Side-chain edits in a nanobody directed at an Aerococcus single-stranded DNA-binding protein

The target was a single-stranded DNA-binding protein from Aerococcus, or possibly one domain of it. Proteins of this family coat exposed DNA strands during replication and repair.

Target sequence: MNQVQLIGRIVRDVTLQTVGQDQKKIVRNAIAVNNYRHHDKNANFIPIIAWNQRAQLMADYLQKGDEVGIVGHLHSYHYENQQGQTVHALEVVISELTFLRKKQNQSLTFDDLVGNPDEKIAQ

Starting nanobody sequence: QVQLQESGGGLVQAGGSLRLSCAASGRNSKILAMGWYRQAPGKERELVATITDKGITDYADSVRGRFTIARDNAKNTVYLQMNSLNPEDTAVYYCNADGLYRRSRRVAEYWGQGTQVTVSS

Modelled complex:
Amino acid sequence: MNQVQLIGRIVRDVTLQTVGQDQKKIVRNAIAVNNYRHHDKNANFIPIIAWNQRAQLMADYLQKGDEVGIVGHLHSYHYENQQGQTVHALEVVISELTFLRKKQNQSLTFDDLVGNPDEKIAQ
Amino acid sequence: QVQLQESGGGLVQAGGSLRLSCAASGRNSKILAMGWYRQAPGKERELVATITDKGITDYADSVRGRFTIARDNAKNTVYLQMNSLNPEDTAVYYCNADGLYRRSRRVAEYWGQGTQVTVSS
Repeated sequence: MNQVQLIGRIVRDVTLQTVGQDQKKIVRNAIAVNNYRHHDKNANFIPIIAWNQRAQLMADYLQKGDEVGIVGHLHSYHYENQQGQTVHALEVVISELTFLRKKQNQSLTFDDLVGNPDEKIAQ
Repeated sequence: QVQLQESGGGLVQAGGSLRLSCAASGRNSKILAMGWYRQAPGKERELVATITDKGITDYADSVRGRFTIARDNAKNTVYLQMNSLNPEDTAVYYCNADGLYRRSRRVAEYWGQGTQVTVSS
């Protein structure tokens, strides 16, 4: 079993990229997950990746500061940095998204999509 | 939940054409993206084409220019027009969709059962 479930906020602007010979679409970002301990105000930054149409959906509907729920799995990889050192990294490959809260002061593209009456009505 | 029903597969000679259809059904769901993946014997499942509810399309290089994806949003149905088929296109073609549950705001992935496409020499 390799499954991760997280709730957090999108850390960076959502940028859609194309990679590989098949020109696969990819989004690489992170979510900020609040630290569980009440004395720490630092967030945990969890790297995330989405592929293909899911990457496109993230680019279409999500922006920096939006709160999302994710389900995915851990994927490990490594690369060589500019100093020639091998760096080992983990990322969550997204399989499910839940659109939660937009950052304040923004029109909700999610609400335009689904016509969410409860949150919009409550203002 | 969303259910996907594929149709249109079959046997065709090289150079021929087929049109696949996939209908998505499910109450209280909006389909944000639909597409086609394929898996040939002994190979991993690979992307063929996708289309979002905003009409943004994407194609694998191996099918670009030969295949066309189209979507009828009113019917939640996606079509794949496959032209200039060759034996390397032989695979099980799977419909795929990303469905939004409006009340929970969850977007989940769904797969069809697959339809066989066989291209003979």

The site comprised a target helix bearing Gln53, Arg54, Gln56, Leu57 and Tyr61, the strand from Glu96 to Leu100, and a second helix bearing Phe110 and Val114, with Lys25 and Asn52 also in contact. The nanobody approached it mainly through its three complementarity-determining regions (CDRs). Residues are numbered sequentially along each chain, without an antibody scheme.

All structures and binding effects described here were computed, and none was measured. Each design was made by editing the best one so far, termed the incumbent, and was compared with it.

(1) The CDR2 edits p.Ile56Thr + p.Asp58Asn underperformed in silico. Binder Ile56 had packed against target Gln56, and binder Asp58 against target Lys25. The design had no reliable pose, so the effects of reducing a nonpolar side chain and removing a charge could not be traced or separated.

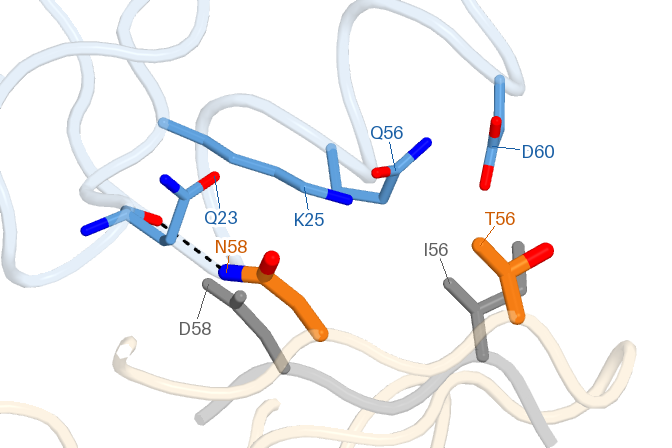
The edits p.Ile56Thr + p.Asp58Asn near target Lys25 and Gln56, with old side chains gray, new ones orange and target residues blue. These views use one predicted model apiece and draw its polar contacts as dashes; a bond that most other predictions lack is treated as absent in the text.

(2) In CDR3, p.Arg105Leu was predicted to destabilize the complex greatly. Binder Arg105 had paired its backbone with target Phe99, packed on that residue and Phe110, and hydrogen-bonded to the backbone of target Leu100. No dependable pose emerged. Leucine preserves nonpolar bulk but lacks arginine's reach and hydrogen-bonding tip, which may explain the loss.

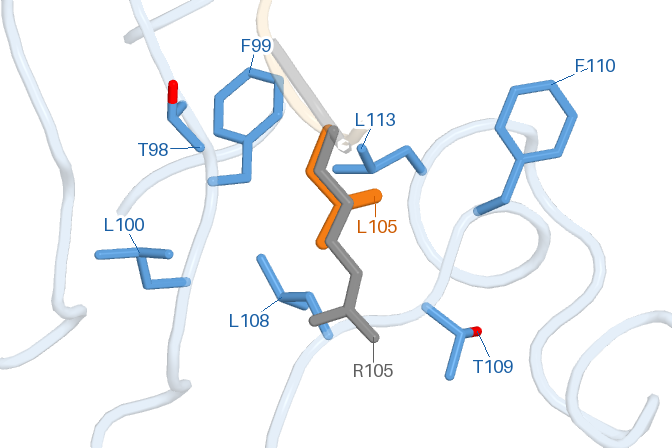
The edit p.Arg105Leu beside target Phe99, Leu100 and Phe110.

(3) The edit p.Ala108Gln, also in CDR3, was predicted to be harmful. The alanine had rested against target Glu96. Glutamine offered a longer, neutral polar group to this acidic neighbor, but the design could not be placed with confidence and the cause remained unclear.

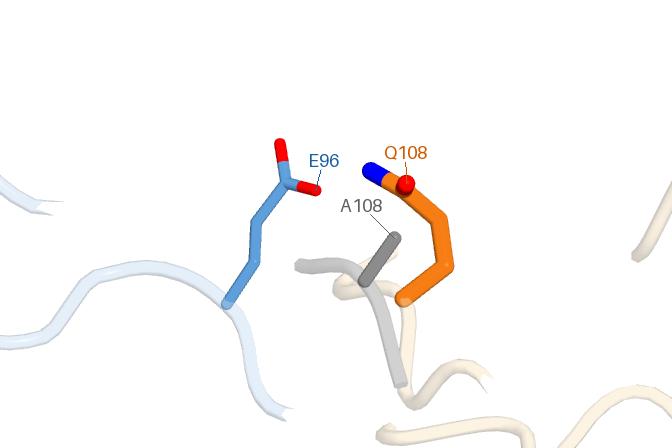
The edit p.Ala108Gln beside target Glu96.

(4) With p.Leu32Arg in CDR1, the nanobody underperformed in silico by a wide margin. The leucine had packed on target Leu57. Although the new pose was uncertain, a charged group plausibly suited this hydrophobic surface poorly.

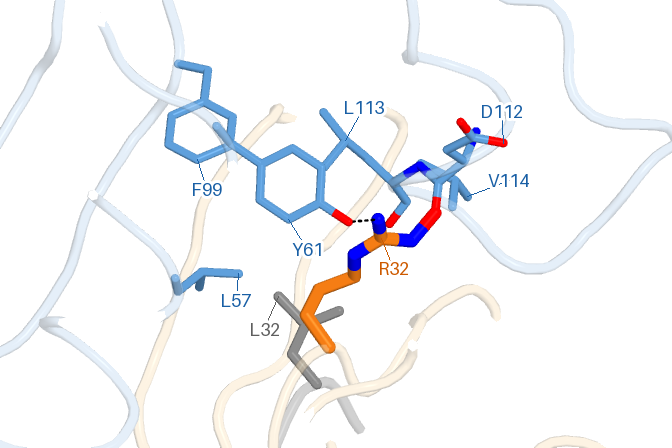
The edit p.Leu32Arg near target Leu57, Tyr61, Phe99 and Leu113.

(5) The combination p.Lys54Ser + p.Thr57Trp + p.Asp98Tyr was predicted to be very harmful. In CDR2, Lys54 had packed on target Tyr61, while Thr57 only grazed target Lys25. In CDR3, Asp98 had hydrogen-bonded to target Gln53, formed a salt bridge with Arg54 and touched Leu57. Tyrosine cannot form that bridge, making it a reasonable suspect, but no edit was isolated and no credible pose was obtained.

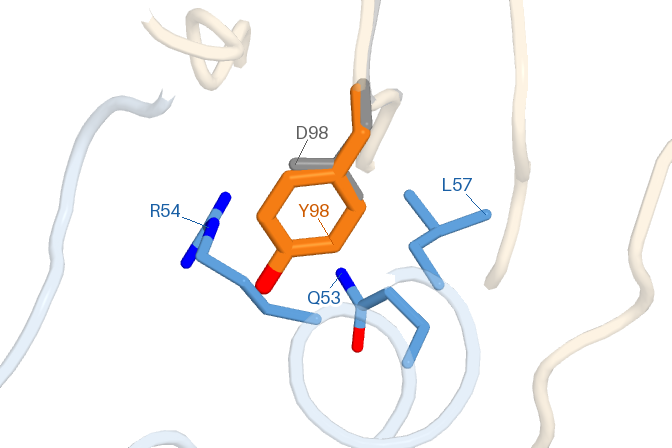
The edit p.Asp98Tyr, laid onto the incumbent's pose, with target Gln53, Arg54 and Leu57.

(6) Together, p.Thr52Ser + p.Arg105Leu were predicted to destabilize the complex severely, and the pose was unresolved. Thr52 in CDR2 had packed on target Gln56, and serine removed its methyl group. Since the leucine edit had been very costly alone, little could be inferred about the serine.

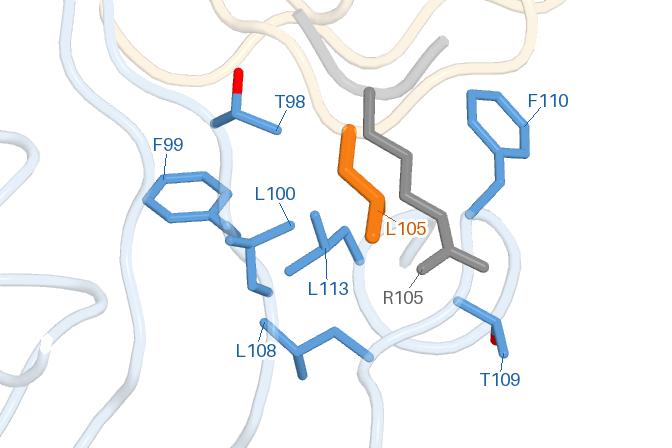
The edit p.Arg105Leu against target Thr98, Phe99, Leu100 and Phe110.

(7) The pair p.Ala33Val + p.Ile56Val underperformed in silico. Ala33 in CDR1 had fitted against target Gln53 and Leu57, and binder Ile56 against target Gln56. Crowding at the first position or thinner packing at the second could have been responsible, but no trustworthy pose was available to distinguish them.

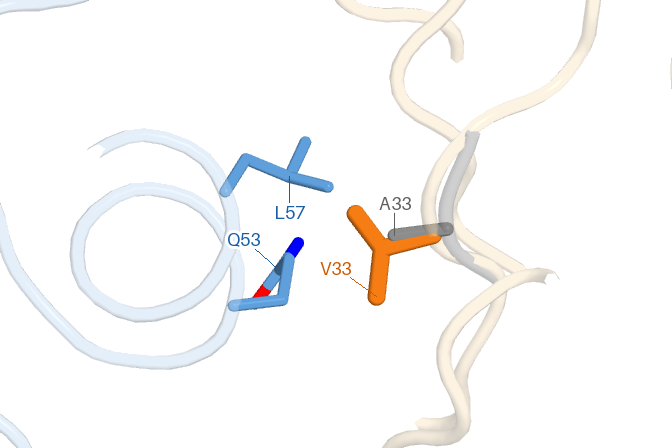
The edit p.Ala33Val, laid onto the incumbent's pose, with target Gln53 and Leu57.

(8) A large destabilization was predicted for p.Leu32Ile + p.Lys54Asn + p.Ser104Glu. The first two edits altered the branching of the side chain on target Leu57 and shortened the one on target Tyr61. The third placed an acid in CDR3, where serine had scarcely reached target Thr98. Without a settled pose, their contributions were unknown.

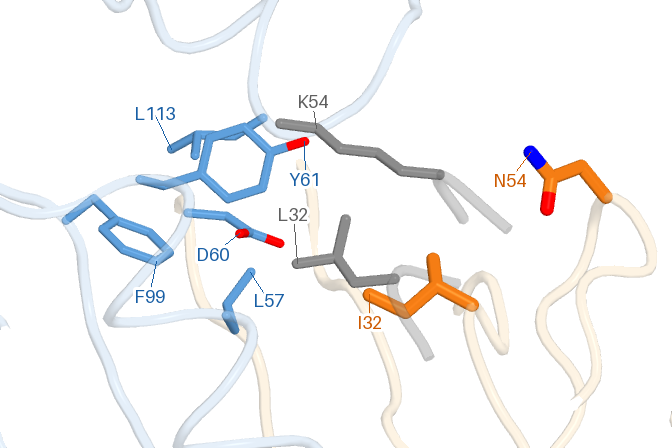
The edits p.Leu32Ile + p.Lys54Asn near target Leu57, Asp60 and Tyr61.

(9) The single edit p.Leu32Met outperformed the starting nanobody in silico and gave a new incumbent. Whereas leucine had packed only on target Leu57, methionine also reached Tyr61 and Leu113. Elsewhere, binder Leu100 lost its packing on target Phe99, and binder Val107 its packing on target Leu97. A flexible, unbranched and uncharged side chain apparently fitted the hydrophobic surface between the helices well enough to offset those losses.

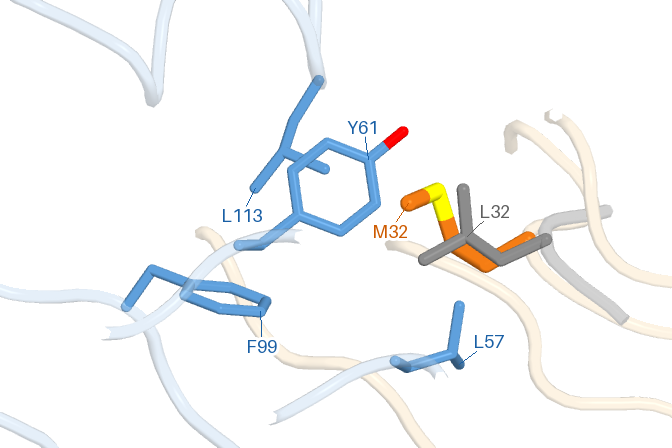
The edit p.Leu32Met among target Leu57, Tyr61, Phe99 and Leu113.

(10) The edit p.Lys54Tyr was predicted to be strongly harmful. In the incumbent, this CDR2 lysine lay against target Asp60 and Tyr61, and its replacement left no convincing pose. A flexible cation may have suited the adjoining acid and ring better than a rigid aromatic group did.

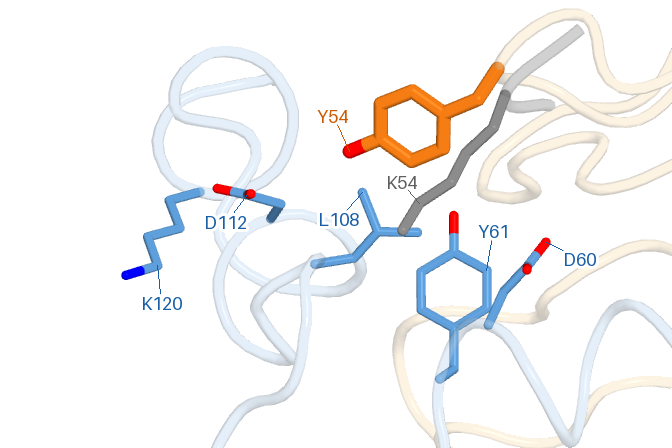
The edit p.Lys54Tyr near target Asp60 and Tyr61.

(11) The design carrying p.Lys30Arg + p.Thr50Leu + p.Thr52Ser underperformed badly in silico. Lys30 in CDR1 had packed on target Leu113. In CDR2, Thr50 had packed on target Gln53, and Thr52 on target Gln56 and Leu57. The pose became indeterminate, and the decline could not be assigned to any one edit.

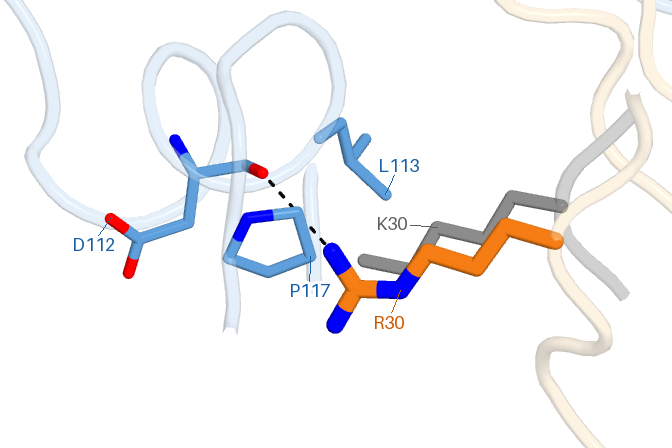
The edit p.Lys30Arg near target Asp112, Leu113 and Pro117.

(12) Jointly, p.Thr50Leu + p.Ala108Arg were predicted to stabilize the complex, and both entered the incumbent. Binder Leu50 packed on target Lys25 and Asn52, where threonine had met Gln53. Binder Arg108 retained the packing on target Glu96, adding a complementary charge but no salt bridge.

Binder Asp58 also gained a salt bridge to target Lys25, and framework Asp61 a hydrogen bond to target Gln23. Against this, binder Asp53 approached the like-charged target Asp60, and binder Leu100 left target Leu113. Neither edit could be credited alone, although leucine at position 50 was evidently tolerable in this setting.

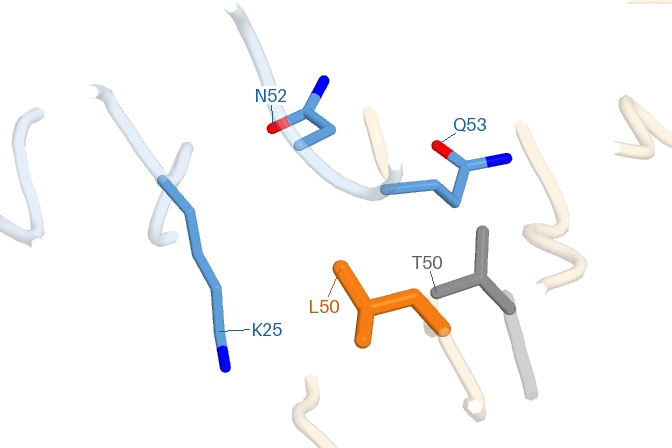
The edit p.Thr50Leu with target Lys25, Asn52 and Gln53.

(13) On the new incumbent, p.Arg105Leu underperformed in silico. Leucine kept the backbone pairing with target Phe99 and packed on target Leu108, Thr109, Phe110 and Leu113. Binder Leu100 moved from target Val114 to Phe110 and Leu113, while binder Lys30 reached target Val114. However, arginine's additional hydrogen bond to the target Phe99 backbone and its salt bridge to target Asp111 disappeared. Broader hydrophobic contact seemingly could not replace these polar interactions.

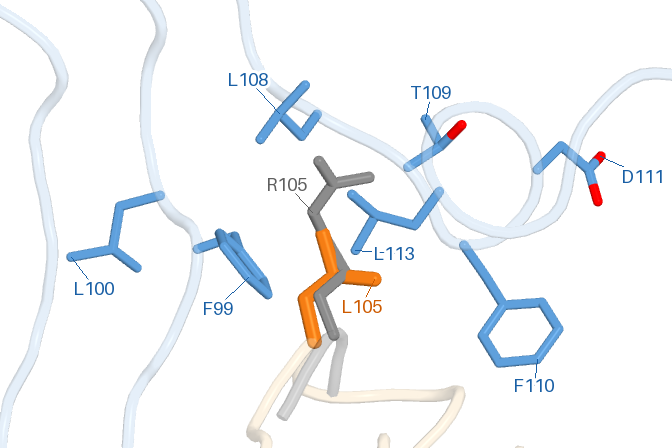
The edit p.Arg105Leu among target Phe99, Phe110, Asp111 and Leu113.

(14) The edit p.Arg106Gly was predicted to be harmful. This CDR3 arginine had packed on target Glu96 and formed a salt bridge with it, whereas glycine only brushed nearby residues. Binder Val107 traded target Phe99 for Leu97, and binder Asp98 and Leu100 gained some packing. The missing charge pair, perhaps with greater loop flexibility, was the likely cost.

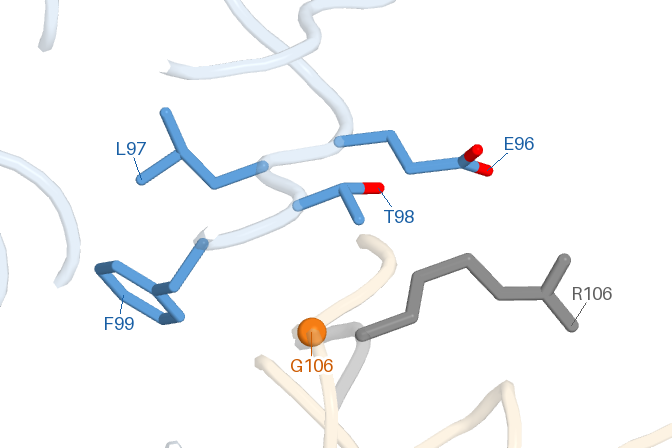
The edit p.Arg106Gly beside the target strand from Glu96 to Phe99.

(15) The combination p.Lys30Arg + p.Ile56Ser + p.Arg105Leu was predicted to destabilize the complex substantially. Binder Arg30 packed on target Phe110 and Val114, where lysine had only skimmed Leu113, and binder Ser56 still met target Gln56. Binder Leu105 again exchanged polar contacts for nonpolar ones. Binder Met32 lost target Leu113, and binder Arg106 lost its packing on target Glu96. The decline exceeded that for the leucine alone, suggesting a further cost from one or both accompanying edits.

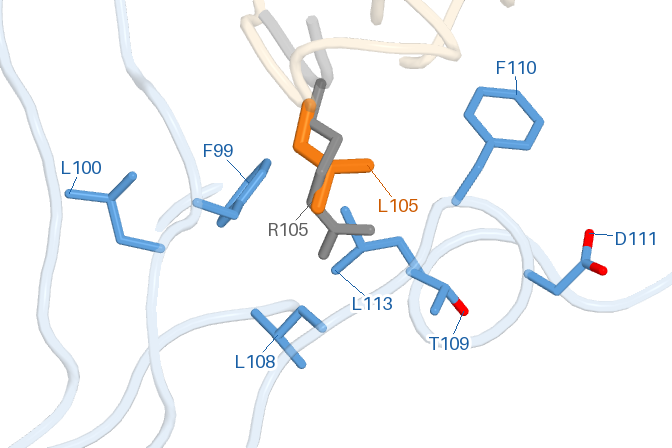
The edit p.Arg105Leu near target Phe99, Leu108, Phe110 and Asp111.

(16) With p.Lys30Arg + p.Met32Phe + p.Arg105Leu, the design greatly underperformed in silico. Binder Arg30 hydrogen-bonded to target Tyr61 and the Leu113 backbone. Binder Phe32 kept target Leu57 and Tyr61 but exchanged Phe110 and Leu113 for Phe99, while binder Leu105 again lacked arginine's polar contacts. The pose shifted, and binder Ala33 left target Gln53 and Leu57. The rigid ring may have displaced CDR1, although its effect was not isolated.

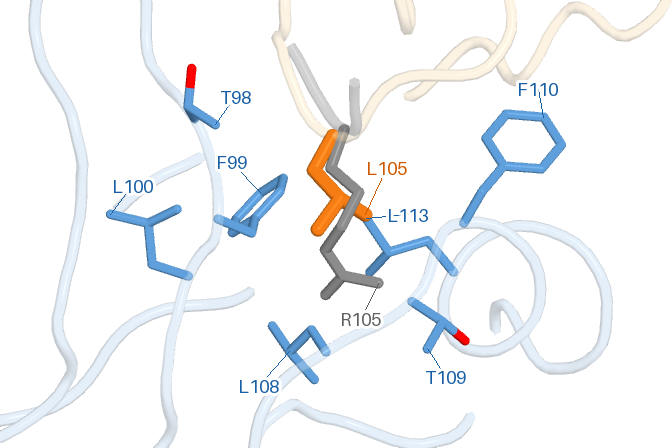
The edit p.Arg105Leu with target Phe99, Leu108, Thr109 and Leu113.

(17) The edits p.Met34Val + p.Asp58Gly + p.Leu100Phe were predicted to be helpful and were retained. Position 34 in CDR1 remained marginal to target Gln53, and Phe100 in CDR3 packed on target Val114 as leucine had. Binder Gly58 gave up the packing and salt bridge with target Lys25. Meanwhile, framework Tyr37, Leu47 and Asp61 gained packing on target Asn52, Asp22 and Gln21, respectively. Removing the aspartate may have let the framework settle closer, but the contacts did not identify the responsible edit.

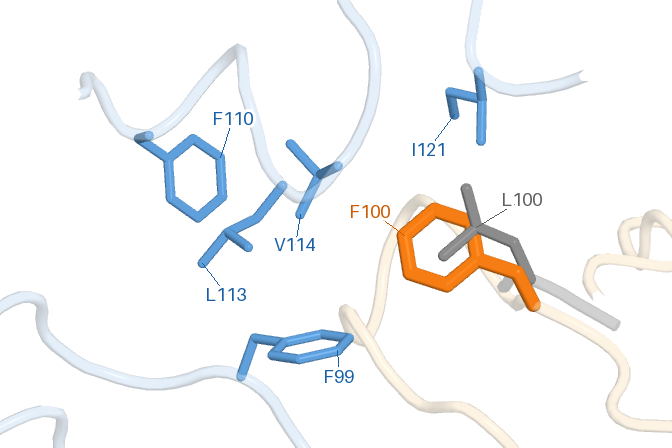
The edit p.Leu100Phe near target Phe110, Leu113 and Val114.

The best design overall was design 17, which carried p.Leu32Met + p.Met34Val + p.Thr50Leu + p.Asp58Gly + p.Leu100Phe + p.Ala108Arg. It far outperformed the starting nanobody in silico, and its interface was predicted with confidence.

Final nanobody sequence: QVQLQESGGGLVQAGGSLRLSCAASGRNSKIMAVGWYRQAPGKERELVALITDKGITGYADSVRGRFTIARDNAKNTVYLQMNSLNPEDTAVYYCNADGFYRRSRRVREYWGQGTQVTVSS

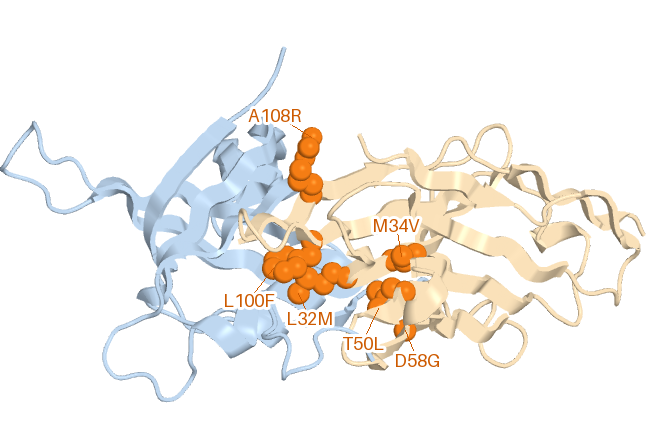
The final complex, with the target pale blue, the binder pale orange and side chains that differ from the start as orange spheres.

Against this target, the predictions favored a CDR3 that paired with the target strand, through backbone bonds from binder positions 105, 107 and 109 to target Phe99, Leu97 and Ser95. They favored arginine at binder 105 for its polar reach and at 106 for its salt bridge to target Glu96. In the best model, binder Asp98 and Glu109 balanced target Arg54, while binder Tyr37, Asn96 and Asp98 hydrogen-bonded to target Gln53.

At the helices, the preference was for flexible, nonpolar methionine at binder 32, against target Leu57 and Tyr61, and for retaining lysine at binder 54. Binder Ala33, Thr52 and Ile56 also seemed worth keeping, although they were changed only in combinations. Binder Val34, Leu50, Gly58, Phe100 and Arg108 were likewise supported only jointly, and the salt bridge to target Lys25 appeared dispensable.

The predictions disfavored arginine at binder 32, tyrosine at 54, leucine at 105, glycine at 106 and glutamine at 108. Above all, they argued against giving up CDR3's polar contacts along the target strand, even in return for wider hydrophobic packing.